# Side-chain preferences at a nanobody interface with L-rhamnose mutarotase

The target is L-rhamnose mutarotase from Bacteroidota: MKRFCLTLDLKNDPELIKTYEHYHSRQAIWPEVIEGIKACGIYSMDIYRADTRLAMILEAQDDFELDAGFAKMSELPRQKEWAALMNRFQQKPPFAKPGEHWVPMQQIFELYGE

The starting binder is a 122-residue nanobody: QVQLVESGGGSVQPGGSLRLSCVVSGYTDLFFYMGWFRQVPGKGLEWVSGINTVFGTTYYADSVKGRFTISQDNAKNTVYLQMNSLKPEDTAMYYCAAGVRRTRDPEKYEYWGKGTQVTVSS

Predicted complex (target, then binder):
């Protein structure tokens, strides 16, 4: 099992932030988003927000790779539509490299190594 | 891609009623607010009413409160403006507009219909 932590920003607009969170609620999340995540070998995904900064923690199968896994997901039903919707709320952090959207974070501490 | 088409305009006498419709087609999930604007010849666009399409919250200009009601039917991708107790000063071209947030500033809306004429006269 692999664990990743990624970060992304939201546009600084309280109504857009509220709407973004609504679309991640149990009643508003698209079934295709859930199914797409599972189909790519992701076992869990949690998203946290502080102000305009998001943190995503995901756990995936041992052969999962971020770039290849997200590219595979993007070809599944309704994923391009979901990405277009998310783009209304999201923005790249200032440290994102060209081509990056969700930016992988470096792990700097682990209580129980291995 | 996104298109807004208004209908329901026409001529009525003072005190009459009309119901405007705005049918939205295309990627409707990209917009979270629908508004109605109106324009009298020789004047700028005036914000009339709006609805947050995600949460259903409605908003009205003071000049139309109590007389106009905005509503939505998500199954038909349609927003309505029920206009009651119409006055001659309500005569205008009415436009629906789509955007992401509540605002009275027409420049903040990304998509616009072509308008439907409402005329209130004897």

The site is largely helical. One target stretch presents D13, E15, L16, K18, T19, H22 and Y23, and another presents A84, L85, R88 and F89, so nonpolar surface lies among charged groups. Numbering is sequential along each chain and follows no antibody scheme.

All structures and binding outcomes here are computational predictions, and none is measured experimentally. Each mutant is built on and compared with the reference, the best design up to that point.

## 1. V54D

Binder V54, in CDR2, rests against target T19 and H22. Replacing it with aspartate is predicted to be damaging, and the starting design remains the reference. The mutant cannot be placed reliably on the target. A carboxylate here would probably lose water without finding a compensating partner.

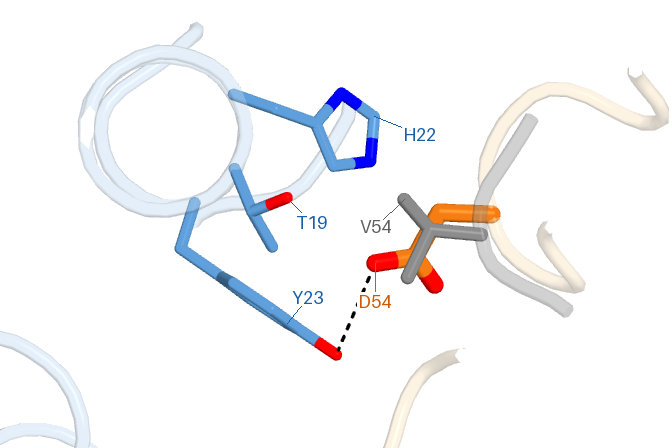
V54D beside target T19, H22 and Y23, with the old side chain gray, the new one orange and target residues blue. Each close-up shows one of several predicted models, with close polar atoms joined by dashes; a bond that most other predictions lack is treated as absent in the text.

## 2. R101Y

In CDR3, binder R101 forms a salt bridge with target D13. The change to tyrosine is predicted to be advantageous, and this mutant becomes the reference. Y101 lies against target D13 and L16, while binder R102 gains a salt bridge to target E15. The ring plausibly covers nonpolar surface as the neighbouring arginine takes over the charge pairing.

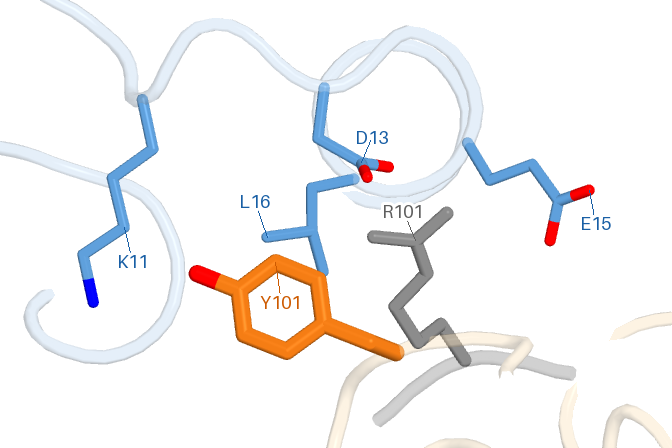
R101Y with target K11, D13, E15 and L16.

## 3. F31H

Binder F31, in CDR1, has no persistent contact with the target. Histidine here is predicted to be severely damaging and is not kept. No dependable binding mode emerges, and direct contacts do not explain why. The phenylalanine may support the shape of the loop.

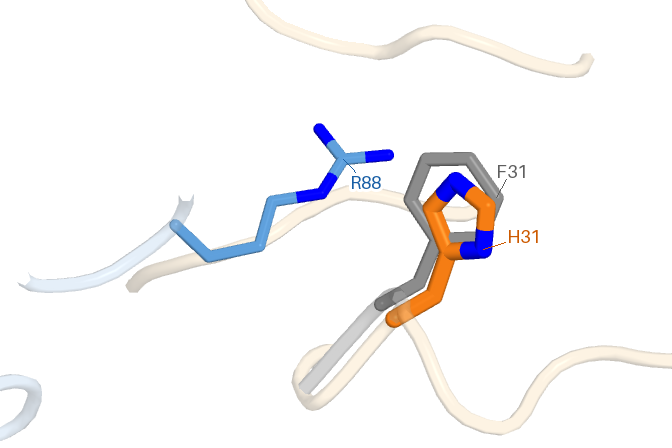
F31H near target R88.

## 4. R102Y

Binder R102 lies along target E15 and forms a salt bridge with it. Tyrosine is predicted to be highly damaging, so arginine stays. The mutant's placement is uncertain. Tyrosine cannot balance the glutamate's charge, which may matter particularly now that position 101 is also neutral.

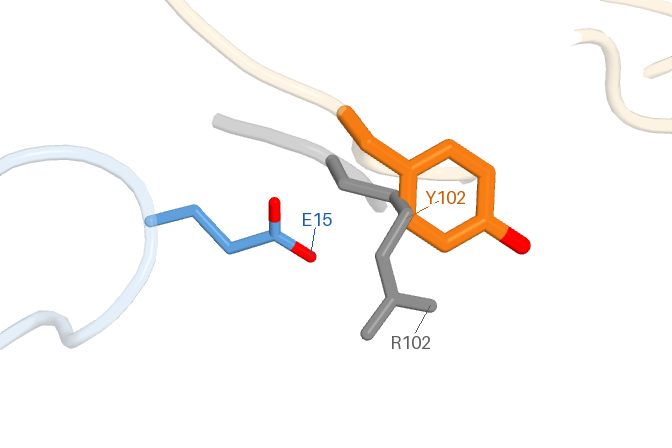
R102Y with target E15.

## 5. F32L

Binder F32, in CDR1, touches target L16, T19, L85, R88 and F89, bridging both stretches of the site. Substituting leucine is predicted to be severely damaging, and the reference is unchanged. The complex has no well-defined arrangement. Although hydrophobic, leucine probably lacks the reach and flat face needed to fill this space.

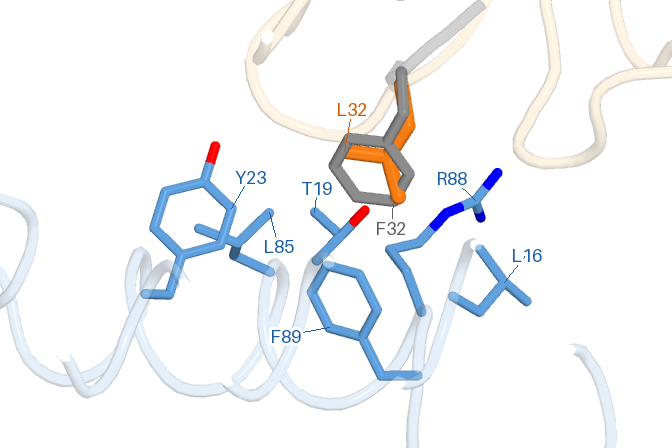
F32L among target L16, T19, Y23, L85, R88 and F89.

## 6. F55V

Binder F55, in CDR2, covers target K18, T19 and H22. Valine is predicted to be damaging and is set aside. Of that patch, V55 reaches only K18. Elsewhere, binder D29 gains a salt bridge to target R78, and binder N52 gains hydrogen bonds to target E15 and T19. However, binder L30 loses target A84 and its backbone hydrogen bond to R88, and binder Y101 leaves target D13. Valine seems too short to cover the patch, and the new polar contacts apparently do not compensate.

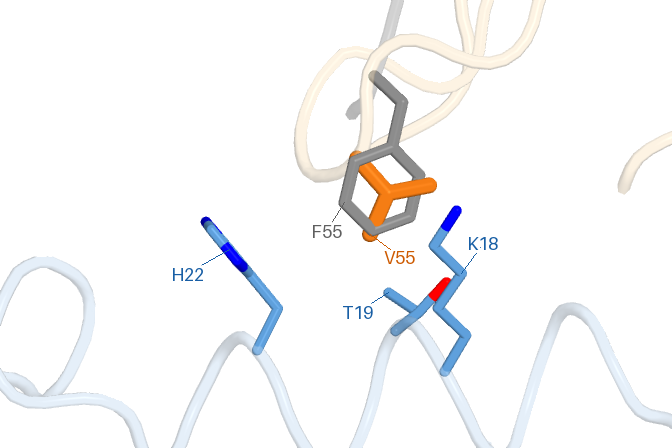
F55V against target K18, T19 and H22.

## 7. F55L

The same phenylalanine, lying over target K18, T19 and H22, is now changed to leucine. This mutation is predicted to be advantageous and is carried forward with R101Y. L55 retains the whole patch. Binder N52 gains hydrogen bonds to target E15 and T19, and binder V54 reaches target Y23, although binder F32 and Y101 lose target R88 and D13, respectively. Leucine is longer than valine and smaller than phenylalanine, so it may preserve coverage while letting CDR2 settle closer.

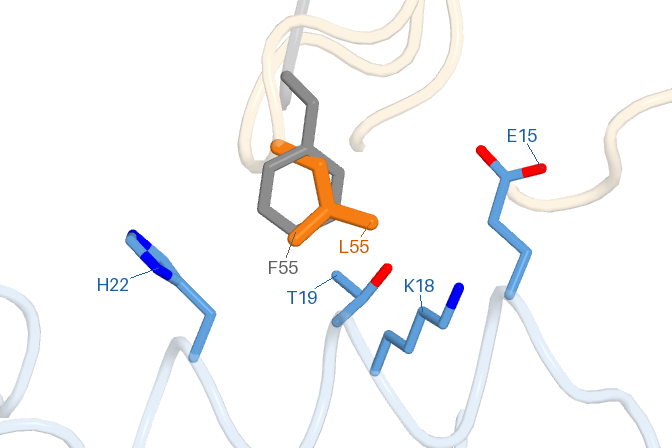
F55L with target E15, K18, T19 and H22.

## 8. L30I

Binder L30, in CDR1, touches target A84 and hydrogen-bonds to R88 through its backbone. Isoleucine is predicted to be tolerated, with essentially no change, and the reference keeps leucine. I30 preserves the hydrogen bond but loses A84. The backbone interaction may therefore matter more than the exact branching of the side chain.

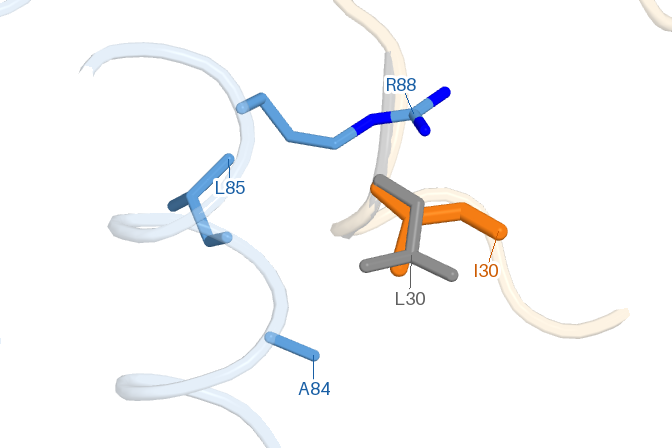
L30I near target A84, L85 and R88.

## 9. N52T + Y101D + E110Y

Binder N52 hydrogen-bonds to target E15 and T19, binder Y101 contacts target L16, and binder E110 forms a salt bridge with target R88. Together, the mutations are predicted to be severely damaging, and none is retained. No reliable complex is obtained. Threonine shortens a hydrogen-bonding side chain, aspartate brings negative charge near target D13 and E15, and tyrosine removes an ion pair. Any of these could contribute, but their effects cannot be separated.

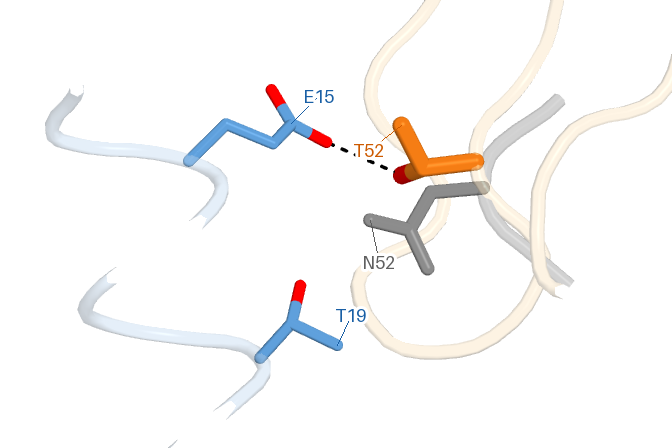
The N52T mutation of this mutant, with target E15 and T19.

## 10. L55P

Binder L55 sits on target K18, T19 and H22. Proline is predicted to be highly damaging, so leucine remains. The mutant finds no settled position on the target. Proline offers little reach and restricts the backbone, which could distort the CDR2 turn.

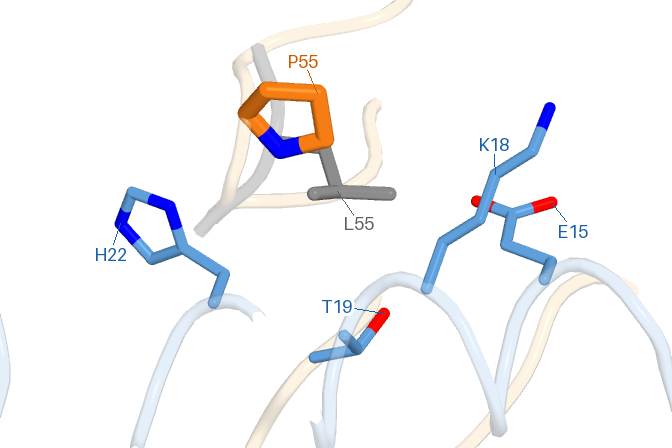
L55P laid onto the earlier design's pose, with target E15, K18, T19 and H22.

## 11. D29F + L30I + V54I

In the reference, binder D29 touches target W30 and forms a salt bridge with R78. Binder L30 contacts target A84 and bonds through its backbone to R88, while binder V54 meets target T19, H22 and Y23. The combination is predicted to be advantageous, and all three mutations enter the reference.

F29 gives up the salt bridge and rests against target W30 and E81. I30 keeps the leucine's interactions and also lies against R88, and I54 touches the same residues as valine. Greater nonpolar coverage is a plausible cause. L30I alone makes little difference, but this mutant does not isolate any one contribution.

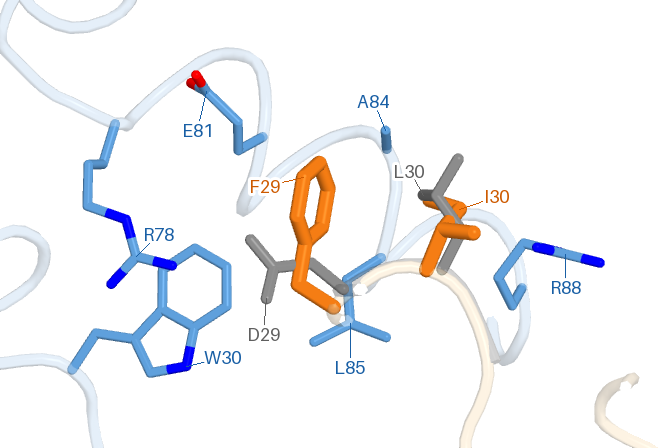
D29F and L30I with target W30, R78, E81, A84, L85 and R88.

## 12. F32Y

Binder F32 now sits among target L16, T19, L85 and F89. Adding a hydroxyl to make tyrosine is predicted to be severely damaging, and phenylalanine is kept. The binding geometry becomes uncertain. The hydroxyl may be crowded or lack a partner in this mostly nonpolar space. Taken with F32L, this suggests a close fit to phenylalanine.

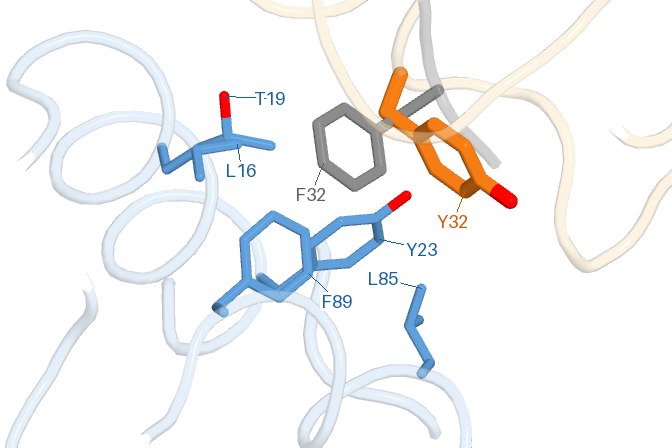
F32Y among target L16, T19, Y23, L85 and F89.

## 13. L55E

Glutamate replaces binder L55, which contacts target K18, T19 and H22. The prediction is strongly damaging, and the reference stands. No trustworthy arrangement is found, despite the possibility of pairing with K18. The patch probably favors nonpolar cover, including along the lysine's hydrocarbon stem, over an opposite charge.

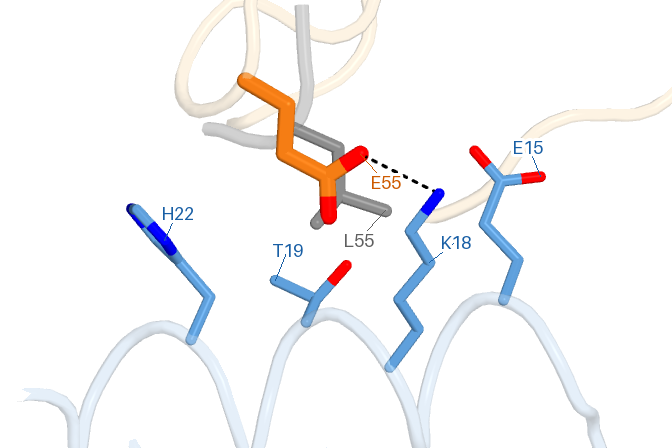
L55E with target E15, K18, T19 and H22.

## 14. L55Y

Binder L55, over the same target K18, T19 and H22 patch, becomes tyrosine. This is predicted to be severely damaging and is not adopted. Y55 retains only K18, binder N52 loses its hydrogen bonds to target E15 and T19, and binder I54 loses T19. In CDR1, Y27 gains target E81 and A84, and F29 gains target L85. The long, polar-tipped ring may push CDR2 away and tilt the binder toward CDR1.

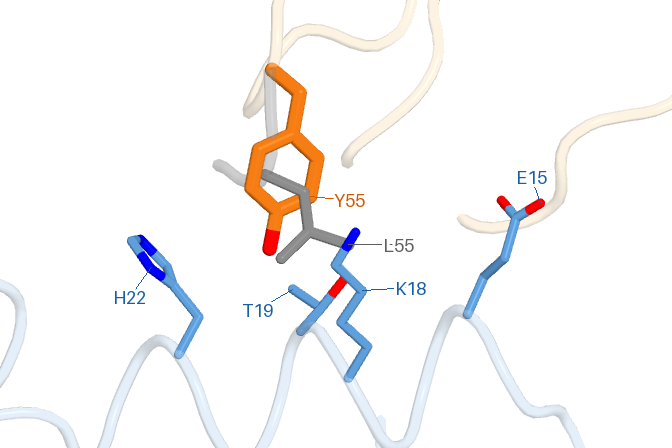
L55Y with target E15, K18, T19 and H22.

## 15. V100P

Binder V100, in CDR3, lies against target R88. Proline here is predicted to be highly damaging, and valine stays. P100 still touches R88, but binder I30 loses target A84 and binder F32 loses target L85. A constrained CDR3 backbone may displace the adjacent CDR1.

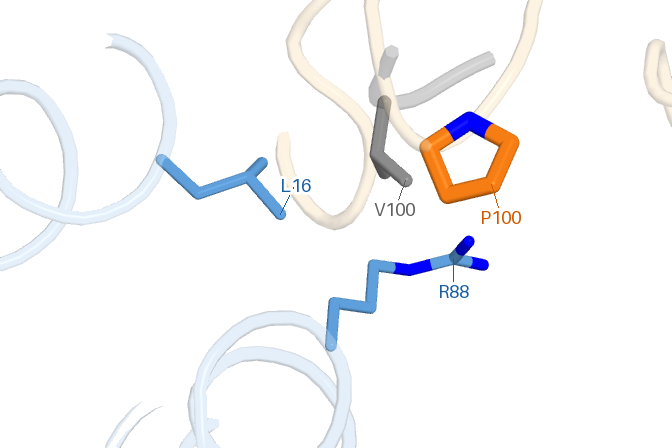
V100P with target L16 and R88.

## 16. I30L + F32L + V100F

Binder I30 contacts target A84 and R88, with a backbone hydrogen bond to the latter. Binder F32 touches target L16, T19, L85 and F89, and binder V100 meets R88. This set is predicted to be severely damaging and leaves the reference unchanged.

L30 keeps the isoleucine's interactions and adds target L85, whereas L32 retains only T19. F100 reaches target L16, R88 and F89, and binder Y101 gains a hydrogen bond to target K11. A ring at position 100 apparently cannot replace the one at 32. F32L is the likeliest cause, given its earlier result, but the other mutations may contribute.

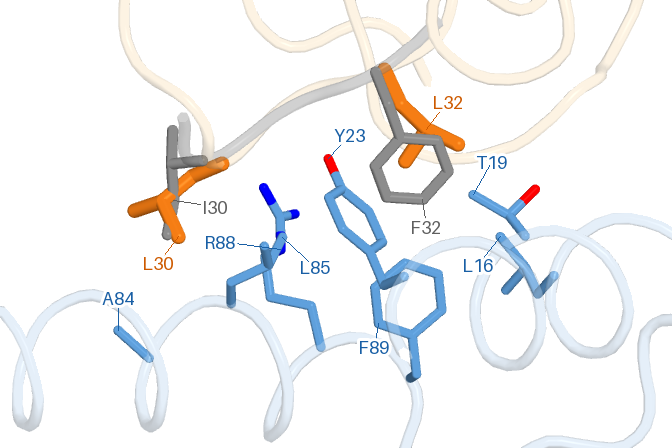
F32L and I30L with target L16, T19, Y23, A84, L85, R88 and F89.

## The final design

The best design is mutant 11, which carries D29F + L30I + V54I + F55L + R101Y. It is predicted to bind far better than the start, with a confidently modelled interface.

Its sequence is: QVQLVESGGGSVQPGGSLRLSCVVSGYTFIFFYMGWFRQVPGKGLEWVSGINTILGTTYYADSVKGRFTISQDNAKNTVYLQMNSLKPEDTAMYYCAAGVYRTRDPEKYEYWGKGTQVTVSS

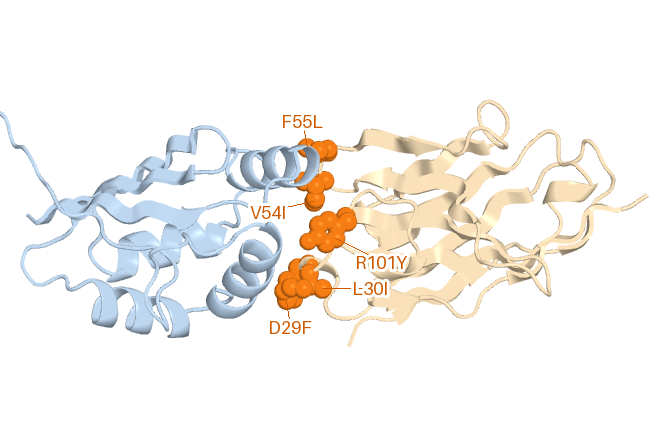
The final complex, with the target pale blue, the binder pale orange and side chains that differ from the start as orange spheres.

## What the target favors

The predictions favor a nonpolar centre, with phenylalanine at binder position 32 spanning target L16, T19, L85 and F89. In CDR2, they favor valine or isoleucine at 54 and leucine at 55, covering target K18, T19, H22 and Y23. Tyrosine suits binder position 101, beside target L16. Position 30 accepts leucine or isoleucine, with its backbone bonded to target R88. Binder F29 against target W30 is supported only as part of a combination.

Polar partners surround this centre. Target E15 pairs with binder R102 and accepts hydrogen bonds from binder N52 and Y59, while target R88 pairs with binder E110. Of these binder residues, only R102 is tested alone.

The predictions argue against acidic residues at binder positions 54 and 55, proline at 55 or 100, valine or tyrosine at 55, and leucine or tyrosine at 32. They also favor keeping the positive charge at 102, and retaining F31 even though it makes no lasting contact with the target.